Side-chain swaps in a minibinder against a Paenibacillus signal peptide containing protein

Target sequence: MKKKIFIGVSAACLALSFFVGQYISTSSVQSENHLAVADNNLPLNEQVWGTQVAIKGTVIKQEDSSLREADVPGQGFSFPVTPATVQVTEVLYGDVDTKQLTLLQHGSDDDKKSAAHFVKVGQEYILLLTKTEDGKYWSYNYDDGIWNVVNGKVTKNTEQISKSLMTMSDKSEKVFKDEIVKAIKNQKKSSQ

Starting binder, 64 residues: SLLEIAKKYKEKARDNVIMQRNFEEIIKKIENDDDDDDDDDIEELKYLAGSLIEQLKSIKKQQQ

This is the structural model for those sequences.
């Protein structure tokens, strides 16, 4: 399998910085892209601002998909989520005192676009997380927080991540950990 | 409507450039979309909005 350029970004306008300026709202129908998050090209420590927890862990279970309610006063809506249970093997940043955590993944397992982005049971990840009020976790800024660990190398989980994080892919685990933890420790709000 | 929700939370996110831009993208997609045949696109936009709202609330709570 060759690396493939996401030339046909969906009409949802997924932004890799290179392609955003050329066909942002008229992207090809054949995009593999499930998620449509804004492309950001910020310094790394600004890009990760809002990250509360970073862990290394192994996914041990995918839970059944269910509806989660958006807590919007007077106008609540439901959206499907597919939780995954992660065994924490190392805490890289933040306060985690449990041996397991629940990672929320938006989408349903019967929706192929969503499921293509799900973490996989048995695989190791470095996860950059935000904590919900009910004690569960989202990946920080969608796929920006999901990183595969395979044979001591860390790679992005999907192609749809912020531009400033693209250079973090394919680093050794040690280098990735050192750089990401440094960035999170020095995180700051962007003034832009 | 989802458009009204996205506009509301874009305003609530004015101090968070990443989240503000995420809600801007949701708004753009709603306003530029063909309403008749894009049910999958609207459902994807609900996924994005729901997660973003929870993340924004969590980040703002930490900053207080």
């Amino acid at each position: 399998m060759k690396k493939k350029i996401f030339i046909g970004v969906s009409a949802a306008c997924l932004a890799l910085s290179f392609f955003v300026g050329q066909y942002i709202s008229t992207s090809s129908v054949q995009s593999e892209n499930h998620l449509a998050v804004a492309d950001n090209n910020l310094p790394l420590n600004e890009q990760v601002w809002g990250t509360q927890v970073a862990i290394k862990g192994t996914v041990i279970k995918q839970e059944d998909s269910s509806l989660r309610e958006a807590d919007v006063p007077g106008q609540g809506f439901s959206f499907p989520v597919t939780p995954a249970t992660v065994q924490v093997t190392e805490v890289l940043y933040g306060d985690v005192d449990t041996k397991q955590l629940t990672l929320l993944q938006h989408g349903s397992d019967d929706d192929k676009k969503s499921a293509a982005h799900f973490v996989k049971v048995g695989q190791e990840y470095i996860l950059l997380l935000t904590k919900t009020e009910d004690g569960k976790y989202w990946s920080y800024n969608y796929d920006d927080g999901i990183w595969n660990v395979v044979n001591g190398k860390v790679t992005k989980n999907t192609e749809q991540i912020s531009k400033s994080l693209m250079t973090m892919s394919d680093k050794s685990e040690k280098v990735f950990k050192d750089e990401i933890v440094k960035a999170i420790k020095n995180q700051k709000k962007s003034s832009q | 409507s989802l458009l009204e929700i996205a506009k509301k939370y874009k305003e609530k996110a004015r101090d968070n450039v990443i989240m503000q831009r995420n809600f801007e993208e949701i708004i753009k997609k709603i306003e530029n979309d063909d309403d008749d045949d894009d049910d999958d696109d609207i459902e994807e936009l609900k996924y994005l909005a729901g997660s973003l709202i929870e993340q924004l609330k969590s980040i703002k709570k930490q900053q207080q």

The site was rich in aromatic side chains. The binder's third helix lay across target strands bearing Phe77, Phe79, His106 and Trp138, and reached the loop holding Tyr142. Its first helix met target Val72, Gln75 and Phe77, while its second touched target Leu42, Gln47, Asn141 and Ser190. All structures and outcomes here came from computational prediction, with nothing measured at the bench. Each step was made on the best design so far, called the reference.

Step 1. Binder Ala49, in the third helix, was swapped to Leu. The alanine had only grazed target Phe77 and Tyr142. Introducing leucine raised the predicted affinity, and this variant became the reference. Leu49 rested against Phe77, and the pose shifted, bringing binder Ser51 against target Phe79 and His106. The larger hydrophobic side chain probably covered aromatic surface that a methyl group could hardly reach.

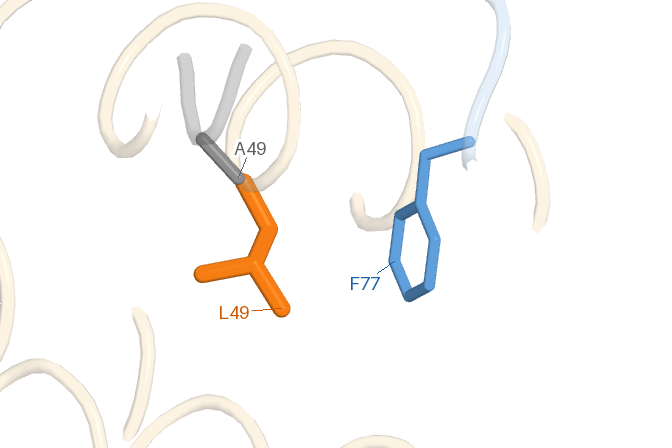
Ala49 to Leu beside target Phe77, with the old side chain gray, the new one orange and the target blue. Only one of the repeated predictions is pictured each time, with dashes for its possible hydrogen bonds; the discussion ignores those that don't recur across predictions.

Step 2. Binder Asn22, in the second helix, was swapped to Arg. The asparagine had touched target Leu35 and hydrogen-bonded to Asn141. The result was a loss of predicted binding, and the swap was dropped. Arg22 still bonded to Asn141 and added a salt bridge to target Asp39, but the binder moved and its Ile18 left target Gln47. Accommodating the long side chain may have cost more than the salt bridge returned.

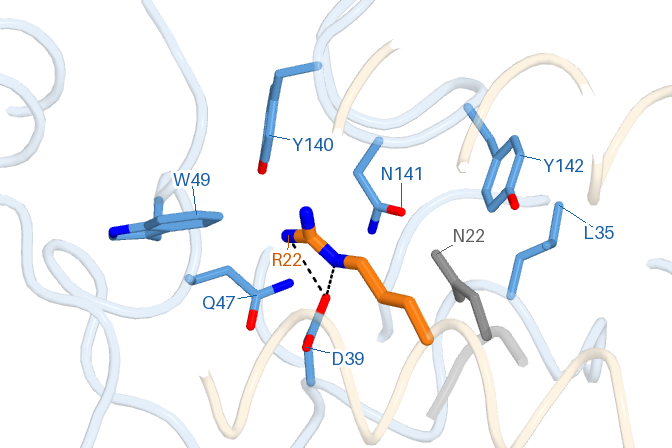
Asn22 to Arg, with target Leu35, Asp39 and Asn141.

Step 3. Binder Ile5, which lay against target Gln75 and Phe77 from the first helix, was swapped to Leu. Benchmarked against the reference, the variant ranked about equally for predicted binding and was not kept. In a shifted pose, Leu5 held on to Phe77 and traded Gln75 for target Val72. Either aliphatic shape seemed adequate for this patch.

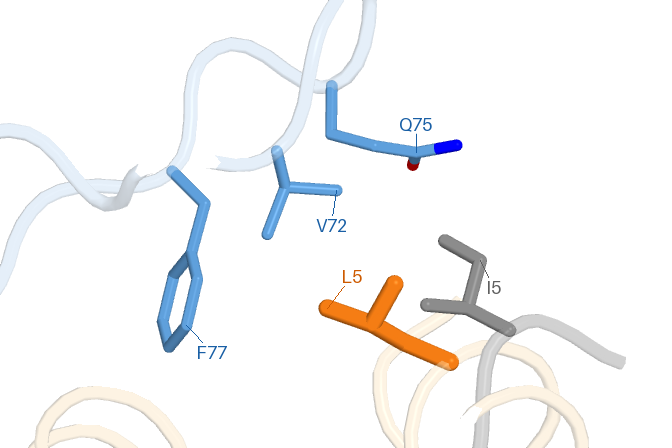
Ile5 to Leu among target Val72, Gln75 and Phe77.

Step 4. Binder Gln55, in the third helix, was swapped to Lys. The glutamine had leaned on target Trp138 and Tyr142. Modelled binding stayed about level, so the reference stood. Lys55 gave up both rings for a hydrogen bond to the backbone of target Tyr140, and the shifted pose brought binder Tyr47 onto Trp138. Gains and losses plausibly cancelled.

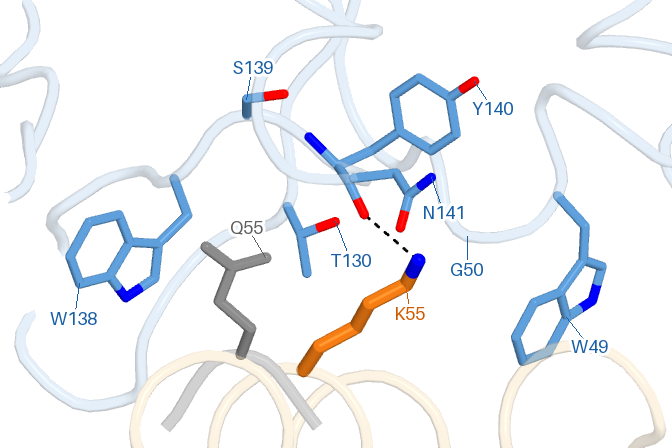
Gln55 to Lys near target Trp138, Ser139, Tyr140 and Asn141.

Step 5. Binder Tyr47, in the third helix, was swapped to Ser. Its ring had covered target Ser78, Phe79 and Pro80. Introducing serine raised the predicted affinity, and the swap joined Leu49 in the reference. Ser47 hydrogen-bonded to target His106, while binder Arg21 gained a hydrogen bond to target Asn40. A short hydroxyl side chain apparently suited the space beside the histidine better than a bulky ring did.

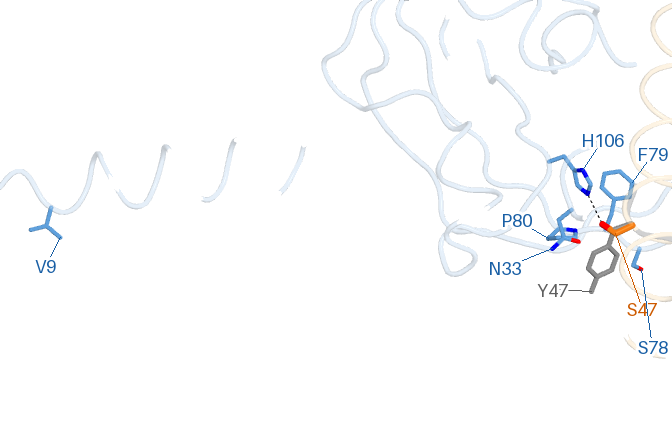
Tyr47 to Ser, with target Ser78, Phe79, Pro80 and His106.

Step 6. Binder Leu48, a third-helix residue touching target Asn33, His34 and Leu35, was swapped to Lys. The result was weaker predicted binding, and leucine stayed. Lys48 lay against target His106 instead, the pose moved, and the second helix lost contacts with target Ser190, Asn141 and Asn40. In this reference, the leucine's hold on the target loop may have helped seat the binder.

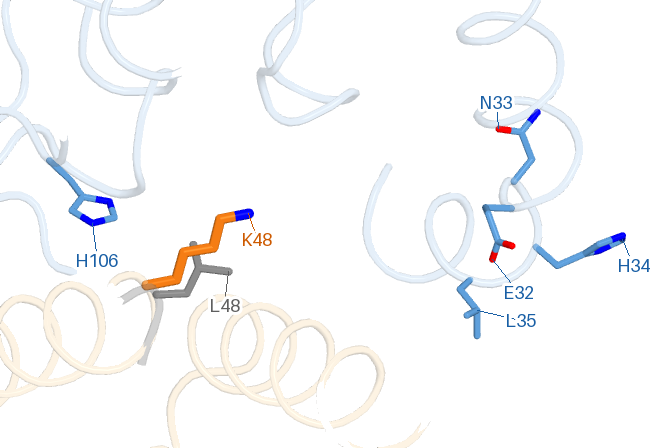
Leu48 to Lys, with target Asn33, His34, Leu35 and His106.

Step 7. Two binder swaps were made together, Asp15 to Glu in a loop and Gln63 to Thr at the end of the third helix. Asp15 had brushed target Trp49 and Lys189, and Gln63 had rested on Trp49. Against the reference, the pair ranked far lower for predicted binding and was discarded. Glu15 formed a salt bridge with Lys189 and Thr63 still touched Trp49, but the pose shifted and both hydrogen bonds gained in step 5 disappeared. That rearrangement may explain the loss, though neither swap could be singled out.

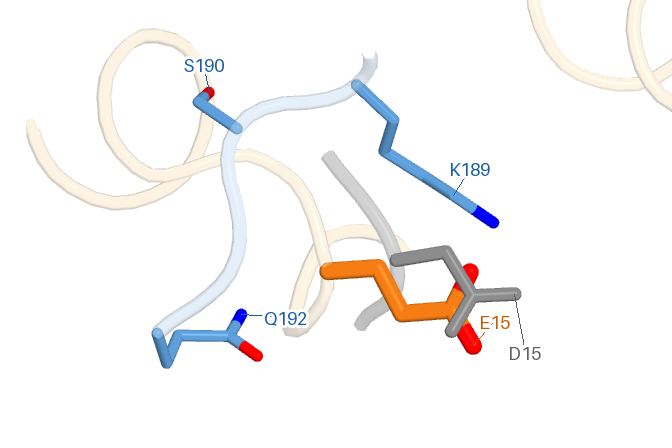
Asp15 to Glu near target Lys189, Ser190 and Gln192.

Step 8. Binder Tyr9, in the first helix, was swapped to Phe. The tyrosine had made only glancing contact with target Asp71, Val72 and Pro73. Computed binding held roughly steady, leaving the reference unchanged. Phe9 found no consistent partner on the target, which suggested that the hydroxyl had contributed little at this edge of the interface.

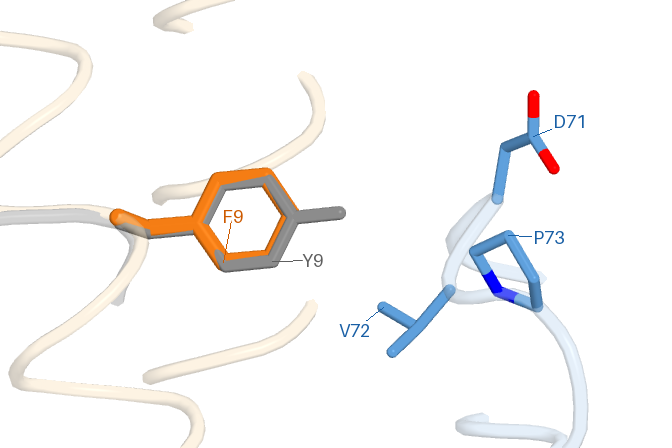
Tyr9 to Phe beside target Asp71, Val72 and Pro73.

Step 9. Binder Val17, which touched target Ser190 from the start of the second helix, was swapped to Pro. Introducing proline lowered the predicted affinity, so valine was retained. Pro17 still met Ser190, and binder Asp15 gained a salt bridge to target Lys189. The contacts did not explain the loss, although proline's restricted backbone was a possible cause.

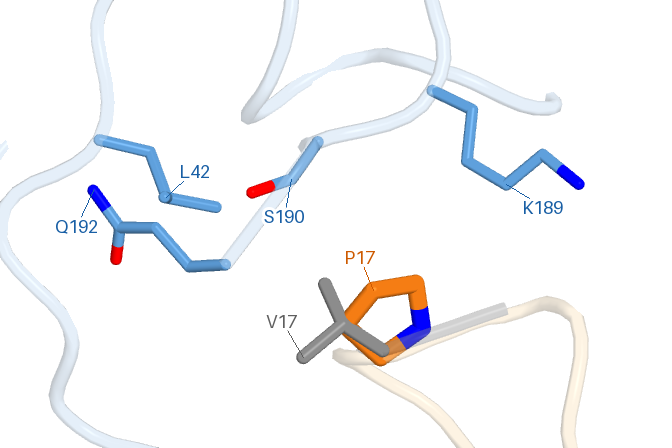
Val17 to Pro, with target Leu42, Lys189, Ser190 and Gln192.

Step 10. Binder Lys57, in the third helix, was swapped to His. The lysine had formed a salt bridge with target Asp71 and a hydrogen bond to its backbone. The result was essentially no change in predicted binding, and the swap was set aside. His57 simply lay against Asp71. The charge pair probably added little net benefit, as is common where water competes for both partners.

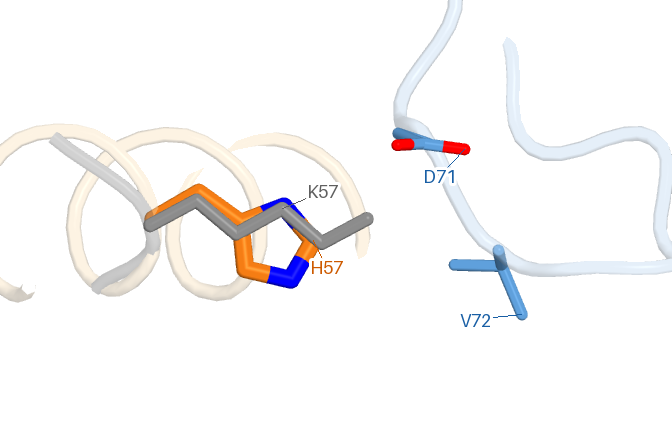
Lys57 to His beside target Asp71 and Val72.

Step 11. Binder Ile5 to Gln was combined with Ile59 to Ala in the third helix. Ile5 had contacted target Gln75 and Phe77, while Ile59 had skimmed target Gly50, Gln52, Thr130 and Tyr140. Compared with the reference, this variant ranked far lower for modelled binding and was dropped. In a shifted pose, Gln5 kept only Gln75, and Ala59 had no lasting target contact. Loss of hydrophobic cover on Phe77 was one plausible cause, but shortening residue 59 could also have mattered.

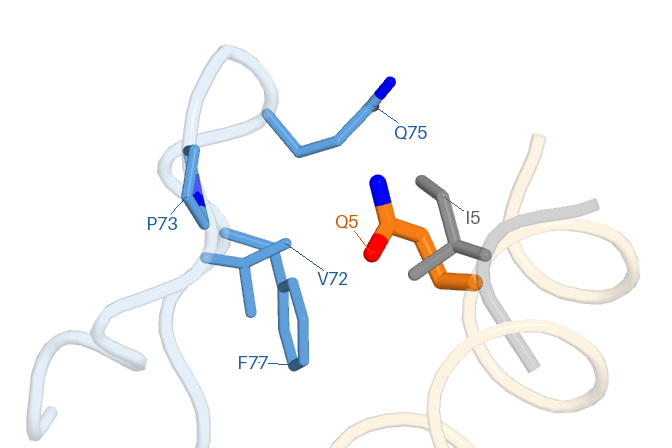
Ile5 to Gln among target Val72, Pro73, Gln75 and Phe77.

Step 12. The binder's third helix received Gly50 to Ser and Lys61 to Tyr. Gly50 had scarcely reached target Ala70, Phe77 and Phe79, and Lys61 had lain against target Glu133. Predicted binding stayed about level, and neither swap was carried forward. Ser50 met Phe79, Tyr61 had no stable target contact, and binder Leu49 slipped off Phe77 as the pose moved. The new packing may have merely offset the losses.

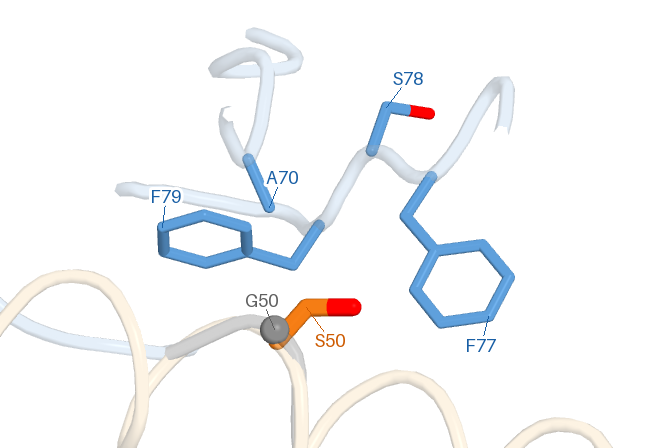
Gly50 to Ser, with target Ala70, Phe77, Ser78 and Phe79.

Step 13. Binder Asn22, still touching target Leu35 and hydrogen-bonded to Asn141, was swapped to Trp. Introducing tryptophan sharply lowered the predicted affinity, and asparagine remained. Trp22 lay on target Tyr142 without the Asn141 bond. The binder shifted, its Ser47 lost the bond to target His106, and its Glu44 approached the like-charged target Asp111. Together with step 2, this suggested that position 22 accommodated large side chains poorly.

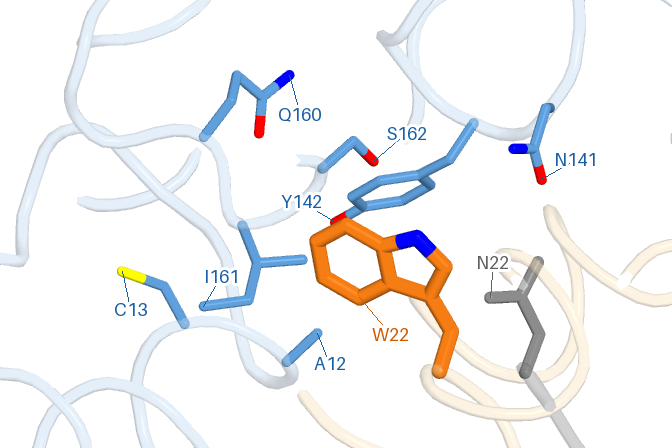
Asn22 to Trp near target Asn141 and Tyr142.

Step 14. Binder Glu44 to Tyr and Gln55 to Val were made together in the third helix. Glu44 had hydrogen-bonded to the backbone of target Asn33 but sat against the like-charged Glu32, and Gln55 had touched target Trp138 and Tyr142. The result was an improvement in predicted binding, and both swaps entered the reference. Tyr44 lay against target Lys113, Val55 fitted against target Thr130 and Trp138, and binder Leu48 left target Asn33 and His34. Relief of charge repulsion and compact hydrophobic packing were both plausible contributors, and their effects could not be separated.

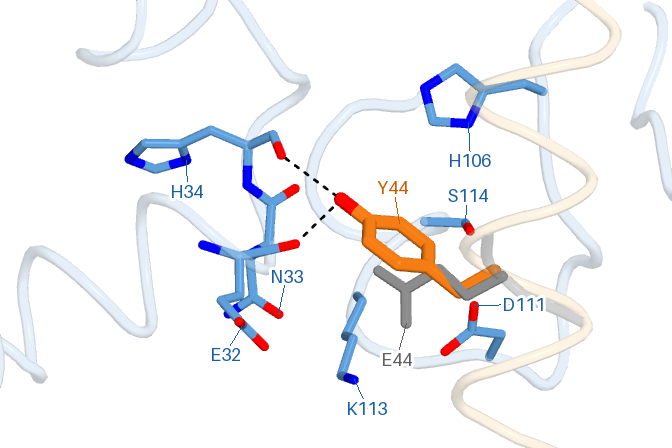
Glu44 to Tyr, with the old binder overlaid on the new pose, near target Glu32, Asn33, Asp111 and Lys113.

Step 15. Binder Leu48 to Lys was repeated on the new reference. Here the leucine had contacted target Leu35, His106 and Tyr142, with a backbone hydrogen bond to Tyr142. Benchmarked against this reference, the variant ranked about equally for predicted binding and was not adopted. Lys48 preserved the His106 and Tyr142 contacts, including the backbone bond. Its methylene chain could probably stand in for leucine now that, unlike in step 6, there were no contacts with target Asn33 and His34 to lose.

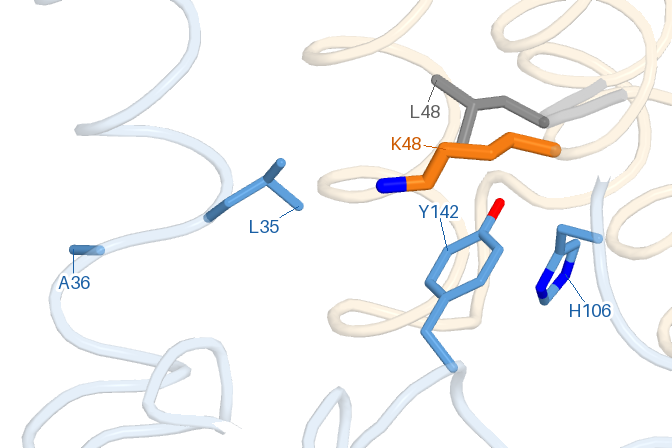
Leu48 to Lys, with target Leu35, Ala36, His106 and Tyr142.

Step 16. Binder Ser51 and Leu52, in the third helix, were both swapped to Ala. They had rested on target Trp138 and Tyr142, respectively. Predicted binding dropped, and the reference was kept. Ala51 touched target His106 instead, Ala52 hardly reached Tyr142, and binder Leu48 lost both its packing and its backbone bond to that tyrosine. Uncovering Tyr142 was a likely cost, although neither swap was tested alone.

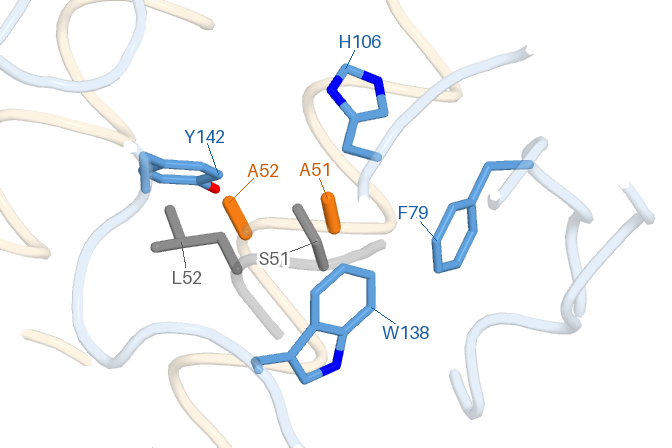
Ser51 to Ala and Leu52 to Ala, with target Phe79, His106, Trp138 and Tyr142.

The best design was the reference from step 14, carrying Glu44 to Tyr, Tyr47 to Ser, Ala49 to Leu and Gln55 to Val. It ranked far above the start for predicted binding, and its interface was modelled with confidence.

Final binder: SLLEIAKKYKEKARDNVIMQRNFEEIIKKIENDDDDDDDDDIEYLKSLLGSLIEVLKSIKKQQQ

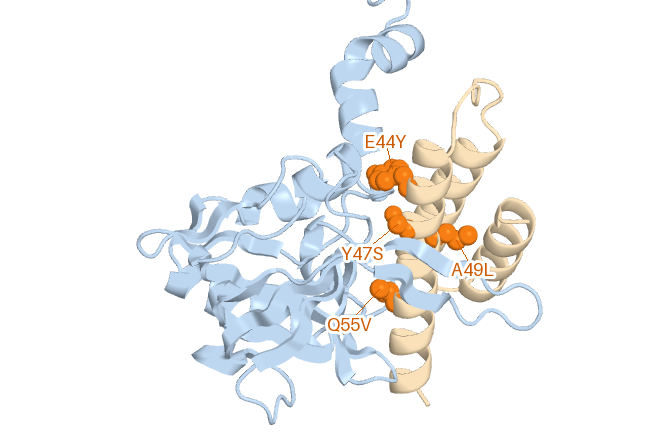
The whole final complex, with the target pale blue, the binder pale orange and side chains that differ from the start as orange spheres.

The predictions favored a binder whose third helix covered the target's aromatic residues. Binder Leu49 and Ile53, helped by Leu2 and Ile or Leu at position 5, gave target Phe77 a hydrophobic surround. Binder Leu48 and Leu52 covered target Tyr142, while binder Ser51, Glu54 and Val55 met target Trp138. Compact polar side chains were preferred at binder positions 47 and 22, where Ser bonded to target His106 and Asn to target Asn141. Binder Tyr44 and Val55 were favored as a pair, which also removed a negative charge from an acidic neighborhood.

The predictions disfavored large residues at binder position 22 and proline at 17. They also went against three pairs: Gln5 with Ala59, Ala51 with Ala52, and Glu15 with Thr63. Phe9 and His57 were tolerated, whereas tolerance of Lys48 depended on the surrounding design. A new salt bridge was not enough to improve predicted binding, and several of the poorer variants gained a local contact while losing others across the interface.